Side-chain swaps in a nanobody against a DUF3630 family protein

The target is a DUF3630 family protein from Budviciaceae. Its site consists of a helix and neighbouring strands, with loops at the rim.

Target sequence: MAKEIIVCGVSIKVKNSVSIYNQIASLNLDQSFSAIIDYLDEDLLQIEFNNGNIVDIGWYPSFDEQGAFIIHTISDNNWDQPHAKFTTRNSTDLITLLKQSITMASA

Starting nanobody: QLQLVESGGGLVQAGGSLRLSCTASGSALSMGWFRQGPGKEREFVAYIVLPLGSRYYADSVKGRFTISRDNAKNTLYLQMNSLKSEDTAVYYCAALLVTDEQEVVWGKGTRVTVSS

Predicted structure:
Amino acid sequence: MAKEIIVCGVSIKVKNSVSIYNQIASLNLDQSFSAIIDYLDEDLLQIEFNNGNIVDIGWYPSFDEQGAFIIHTISDNNWDQPHAKFTTRNSTDLITLLKQSITMASA
Amino acid sequence: QLQLVESGGGLVQAGGSLRLSCTASGSALSMGWFRQGPGKEREFVAYIVLPLGSRYYADSVKGRFTISRDNAKNTLYLQMNSLKSEDTAVYYCAALLVTDEQEVVWGKGTRVTVSS
Repeated sequence: MAKEIIVCGVSIKVKNSVSIYNQIASLNLDQSFSAIIDYLDEDLLQIEFNNGNIVDIGWYPSFDEQGAFIIHTISDNNWDQPHAKFTTRNSTDLITLLKQSITMASA
Repeated sequence: QLQLVESGGGLVQAGGSLRLSCTASGSALSMGWFRQGPGKEREFVAYIVLPLGSRYYADSVKGRFTISRDNAKNTLYLQMNSLKSEDTAVYYCAALLVTDEQEVVWGKGTRVTVSS
């Protein structure tokens, strides 16, 4: 059964998750990063899948206007060698990269 | 239905160069390259997110690989320079479709072997 999350006003289907931590739905990414900087930390989204894969979004460095979103796709809890890692400051790219990451991780 | 066809793989000496091509039959939201080395899981290499054309690279290939696209030929390229033995893998073209099901389409892959 698929779940849905909202990221930047976009509904994204999530198949095969066992847990979802979602703080990114509360962010207004139409505003400048300086306007929302107090909400930009390393713990914005984490999806754990039933196959043990993880998709994670954080802002790095936390609370830094010069930071960026990082999307990690992790298998076997191996954060040192992620399956994929995308760094972006573009919210449209973030959505597309997240959809790709979820689709690949949920397989 | 989107089709992806890779070409350009082969045998090359360490330090050498190859250019991979991926011809797509239609449009995608993003396209890129993944690779699977012997005994390893498939890993991200490089990606272009359309329509802006933002480019993303794995840390292990930054500065050595360049992803590009020729819109007239509907073809994605991966220029691989300064090749190392650890770059030996089957390279897969991938594209994200935006459908009701959120789907990634894969090519069949092209083999790259880097000899020392």

The target helix presents residues from D93 to M104, one strand contributes H83 to T88, and another carries K13. Numbering is sequential along each chain and follows no antibody scheme. All structures and changes in binding described here are computed, not measured. Each round modifies the best design so far, called the reference, and a swap is carried forward only where stated.

1. The swap D100E lengthens a binder aspartate that grazes target K13. The predicted outcome for binding is no real change. Glutamate also only grazes K13, so the extra reach seems to offer little. Elsewhere, binder E41 gains a hydrogen bond to target H83, without evident benefit.

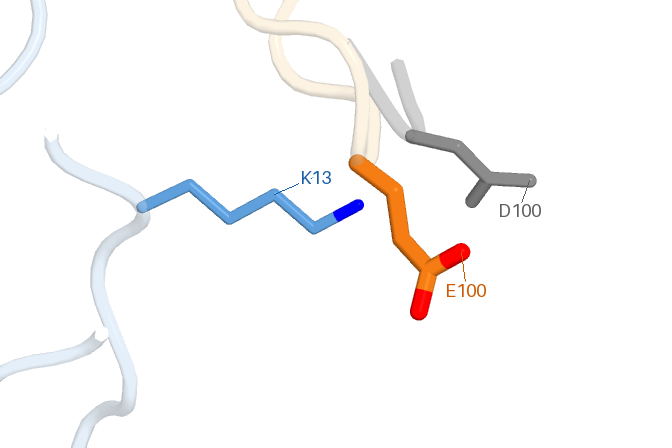
D100E beside target K13, with the old side chain gray, the new one orange and the target blue. Each close-up shows one of several predicted models, with close polar atoms joined by dashes; the text goes by what most predictions agree on, which may be fewer bonds.

2. Binder P51, which has no steady contact with the target, becomes alanine. The P51A variant is predicted to be a far better binder and becomes the reference. Alanine makes no steady contact either, but binder Y47 now rests against target L97, and binder Q102 against target K13. Removing proline's backbone constraint may let the nanobody seat better.

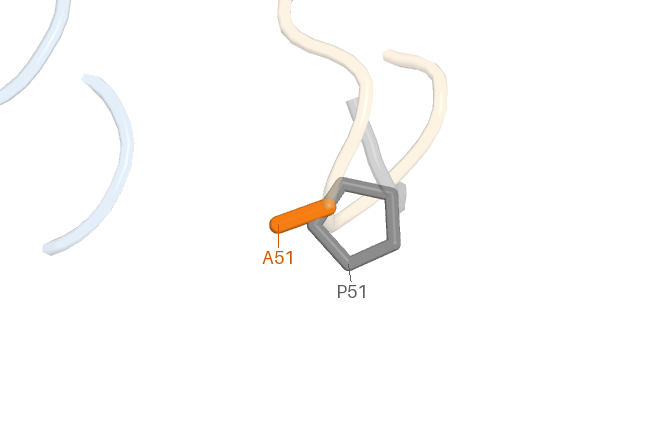
P51A, with no target residue near enough to be drawn.

3. D100Y puts an aromatic ring in place of the binder aspartate that brushes target K13. The computed verdict is a large loss in affinity. The variant cannot be placed reliably on the target, so contacts offer no explanation. The bulky ring may be hard to accommodate in this loop.

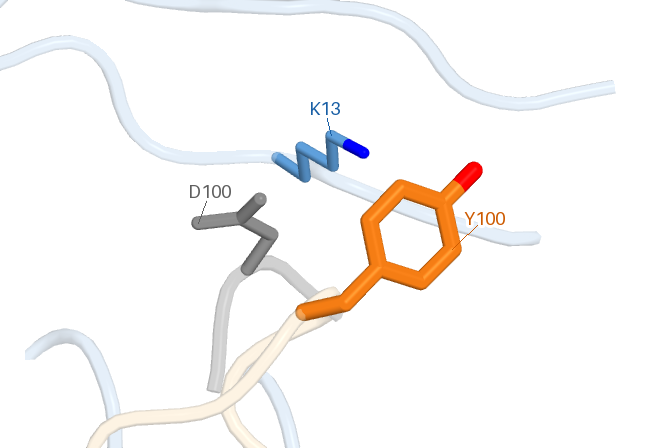
D100Y near target K13, with the variant laid onto the earlier design's pose.

4. E103L replaces a binder glutamate that lies at the edge of contact with target T103. The predicted outcome is a steep decline in binding. No dependable arrangement of the complex emerges, leaving the cause uncertain. Trading a charge for a hydrophobic group perhaps changes how the loop sits.

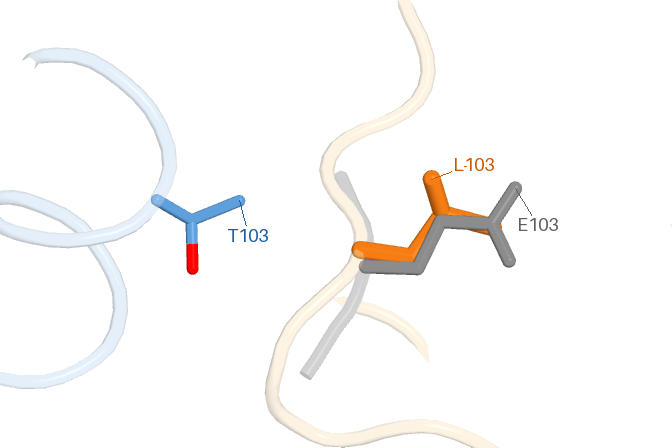
E103L beside target T103.

5. Binder L52, which only skims target N90 and D93, becomes serine. The L52S variant is modelled as a better binder than the reference and is carried forward. The serine hydroxyl forms a hydrogen bond to D93. A small donor probably suits this carboxylate better than a hydrocarbon chain does.

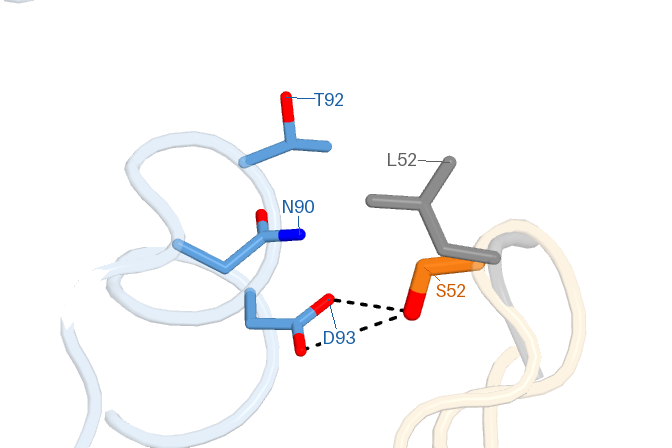
L52S with target N90, T92 and D93.

6. S52I exchanges that binder serine, hydrogen-bonded to target D93, for isoleucine. The expected result is a loss in affinity. Isoleucine cannot supply the bond and merely skims target N90 and D93, as leucine does. This supports the inference that the hydroxyl is what makes serine useful.

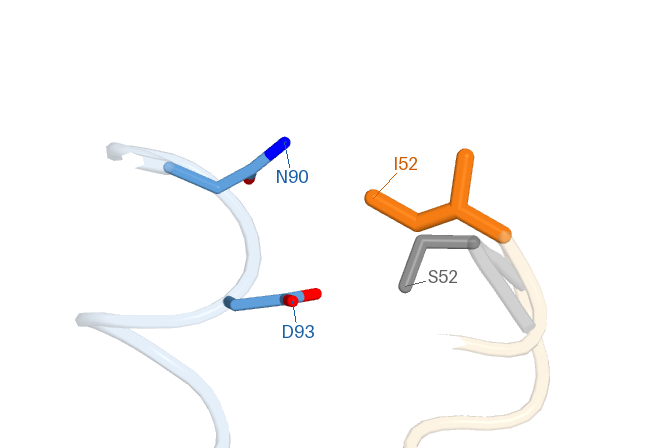
S52I with target N90 and D93.

7. Y56P and V104L are made together. Binder Y56 lies against target F86, T87, T88, D93 and L97, with hydrogen bonds to T88 and D93, while binder V104 rests on target T103. The predicted outcome is a sharp decline in binding, with no trustworthy placement of the nanobody. Losing the tyrosine is a plausible cause, but the swaps cannot be separated.

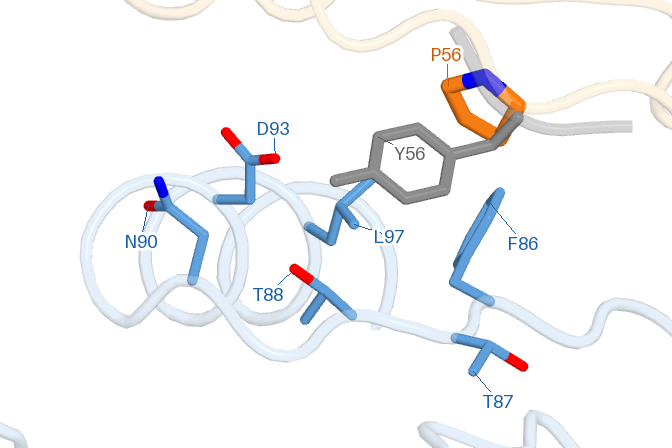
Y56P with target F86, T87, T88, N90, D93 and L97.

8. Q102N shortens a binder glutamine that contacts target I12, K13 and K99 and hydrogen-bonds to the K13 backbone, while its own backbone bonds to target T103. The variant is predicted to bind about as well as the reference. Asparagine keeps the hydrogen bonds and the K99 contact, suggesting that the lost packing against I12 and K13 matters little.

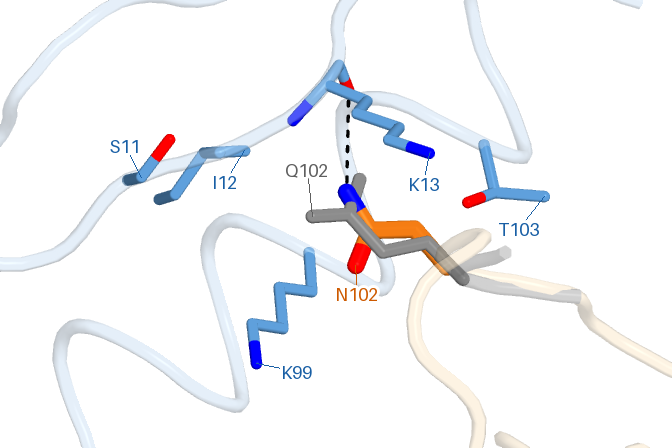
Q102N with target S11, I12, K13, K99 and T103.

9. D100E and E101D alter adjacent binder acids. D100 makes a backbone hydrogen bond to target K13, which E101 scarcely reaches. The computed verdict is no real difference in affinity. E100 loses the bond while D101 forms a salt bridge with K13, so one interaction may offset the other.

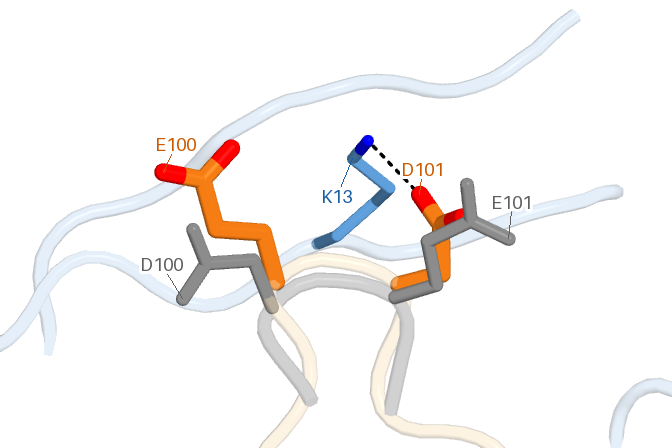
D100E and E101D beside target K13.

10. Y56M is paired with L96N. Binder Y56 spans the target's strand and helix, bonding to T88 and D93, and binder L96 leans on target K99. The predicted outcome is a large decline in binding. Methionine still meets target F86 and L97 but makes no hydrogen bonds, and asparagine hardly reaches the helix. Binder D59 also loses its salt bridge with target K85, and binder E41 its packing against target H83. Either swap could be loosening the interface.

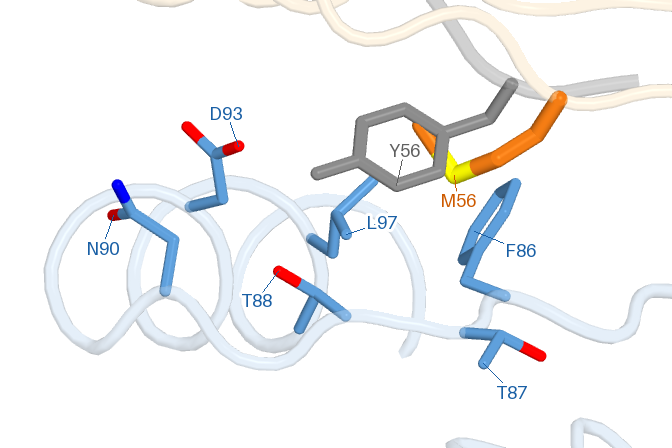
Y56M with target F86, T87, T88, N90, D93 and L97.

11. Binder S54, hydrogen-bonded to target D93, becomes arginine. The S54R variant is modelled as about equal to the reference in binding. Arginine lies against target N90 and D93 and forms a salt bridge with the latter. The cost of ordering and desolvating a long, charged side chain may cancel those gains.

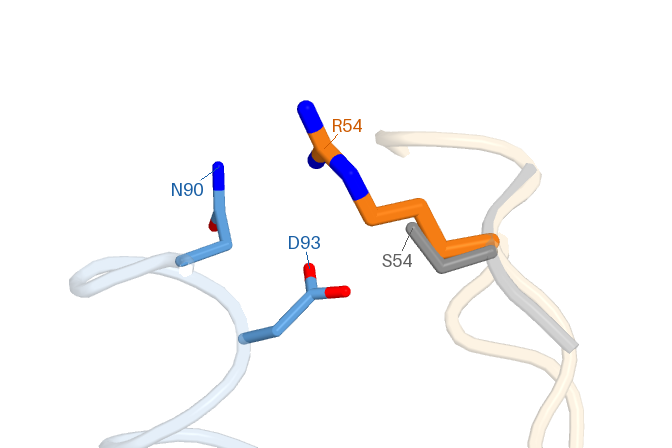
S54R with target N90 and D93.

12. D100Q removes the charge from the binder residue that has a backbone hydrogen bond to target K13. Affinity is expected to stay about the same. Glutamine makes only glancing contact with K13, so neither the charge nor that bond appears essential.

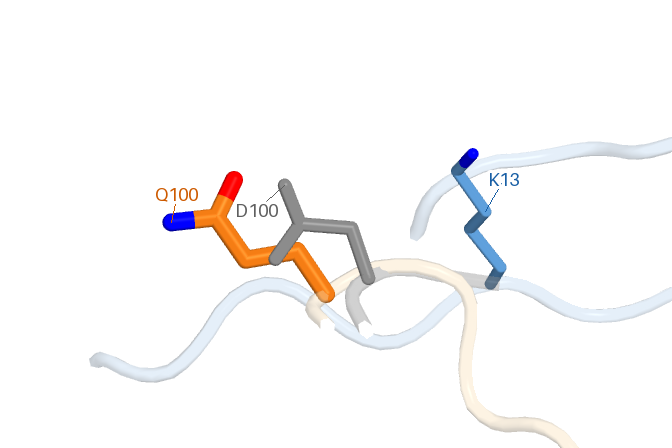
D100Q beside target K13.

13. V49N replaces a binder valine nestled against target D93, T96 and L97. The predicted outcome is a steep decline in binding. Asparagine hydrogen-bonds to D93 and T96 but leaves L97. Binder F44 loses its backbone pairing with target H83, and binder Y47 loses its packing against target F86 and its bond to target Q100. A compact hydrophobic group here probably seats the wider interface in a way that new polar bonds cannot replace.

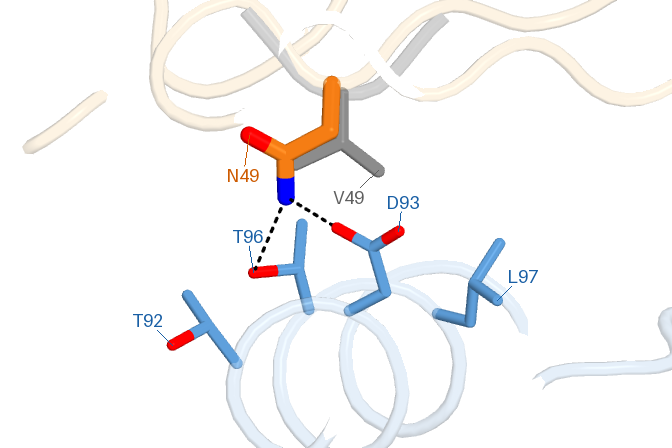
V49N with target T92, D93, T96 and L97.

14. Binder L96, which rests against target K99, becomes methionine. The L96M variant is predicted to be about as good a binder as the reference. Methionine contacts target K99 and Q100, while binder V49 slips away from target L97. Either hydrophobic side chain seems able to cover the nonpolar stem of the lysine.

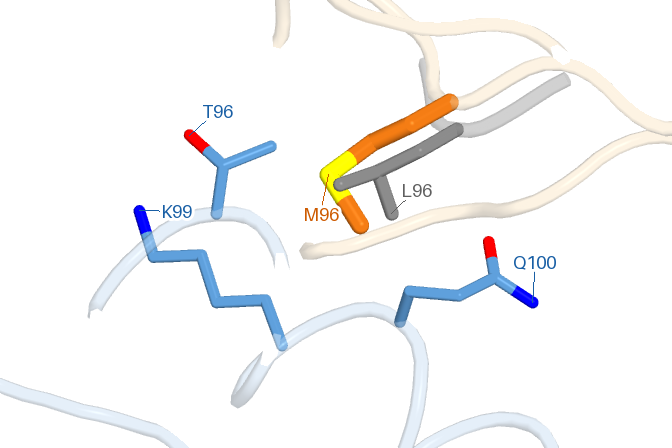
L96M with target T96, K99 and Q100.

15. S52Y and Q102E come together. Binder S52 bonds to target D93, while binder Q102 contacts target I12, K13, K99 and T103. The computed verdict is a large loss in affinity. Tyrosine gives up the D93 bond and only brushes target N90 and T92. Glutamate gains a salt bridge with K99 but loses the bond to the K13 backbone, perhaps because it lacks an amide donor. Either loss, or both, may be responsible.

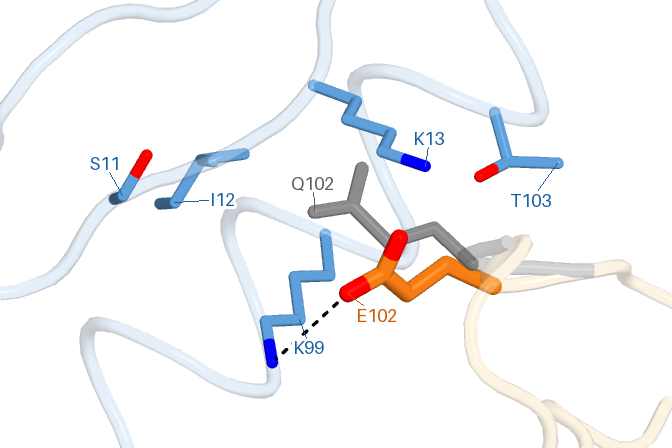
Q102E with target S11, I12, K13, K99 and T103.

16. L96P is combined with Q102E. Both original binder residues lie against target K99, and Q102 also bonds to target K13 and T103. The predicted outcome is a sharp decline in binding. Proline just grazes target Q100, and glutamate retains only faint contact with K13 and T103. Proline may distort the base of the loop, although neither swap is tested alone.

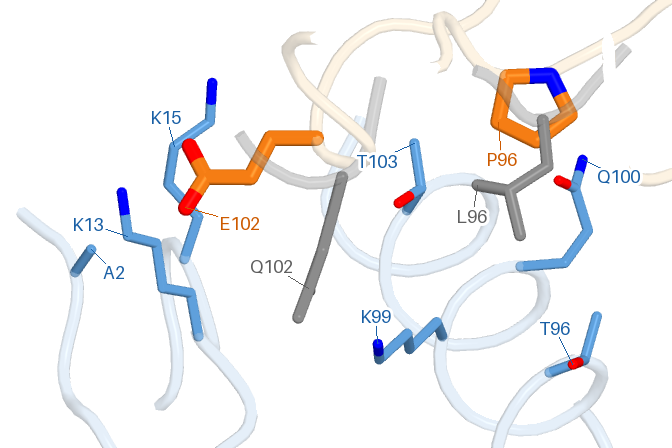
Q102E and L96P with nearby target residues, including K13, T96, K99, Q100 and T103.

17. S30G and S54H replace binder serines: S30 lightly touches target T96, and S54 hydrogen-bonds to target D93. The variant is predicted to be a better binder and becomes the reference. Histidine keeps the D93 bond and adds packing against target N90 and D93. Glycine stays at the margin of T96, which binder L96 now contacts. The ring may add useful surface, or glycine may relax its loop, so the credit cannot be assigned.

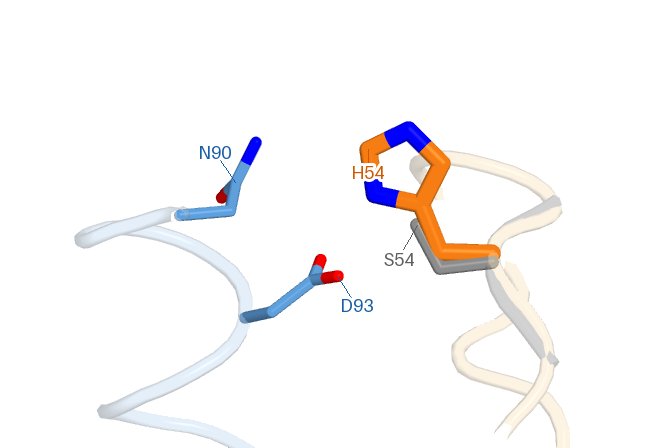
S54H with target N90 and D93.

The best design overall carries S30G, P51A, L52S and S54H. It is predicted to bind far better than the start, and its interface is modelled with confidence.

Final nanobody: QLQLVESGGGLVQAGGSLRLSCTASGSALGMGWFRQGPGKEREFVAYIVLASGHRYYADSVKGRFTISRDNAKNTLYLQMNSLKSEDTAVYYCAALLVTDEQEVVWGKGTRVTVSS

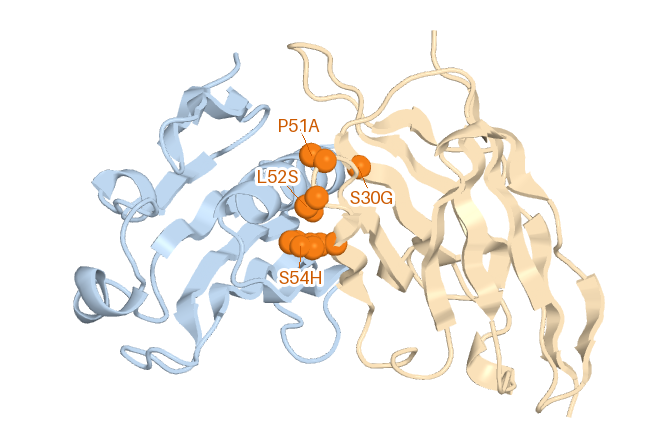
The whole final complex, with the target pale blue, the binder pale orange and the side chains that differ from the start as orange spheres.

Against this target, the predictions favor a hydrophobic and aromatic centre. Binder F44, Y47, V49 and Y56 cover the surface around target F86 and L97, with the tyrosines adding hydrogen bonds and F44 pairing with the backbone of target H83. Beside this patch, target D93 is best met by hydrogen-bond donors: serine at binder position 52, and histidine at 54, whose advantage is seen only together with glycine at 30. Alanine is strongly preferred to proline at binder position 51.

Toward target K13 and K99, the predictions favor leucine or methionine at binder position 96 and an amide at 102, while binder position 100 accepts aspartate, glutamate or glutamine. The binder swaps to avoid most clearly are V49N, D100Y and E103L, followed by leucine or isoleucine at 52. Replacing binder Y56, or introducing S52Y, L96N, L96P, Q102E or V104L, also looks risky, though that evidence comes only from paired swaps.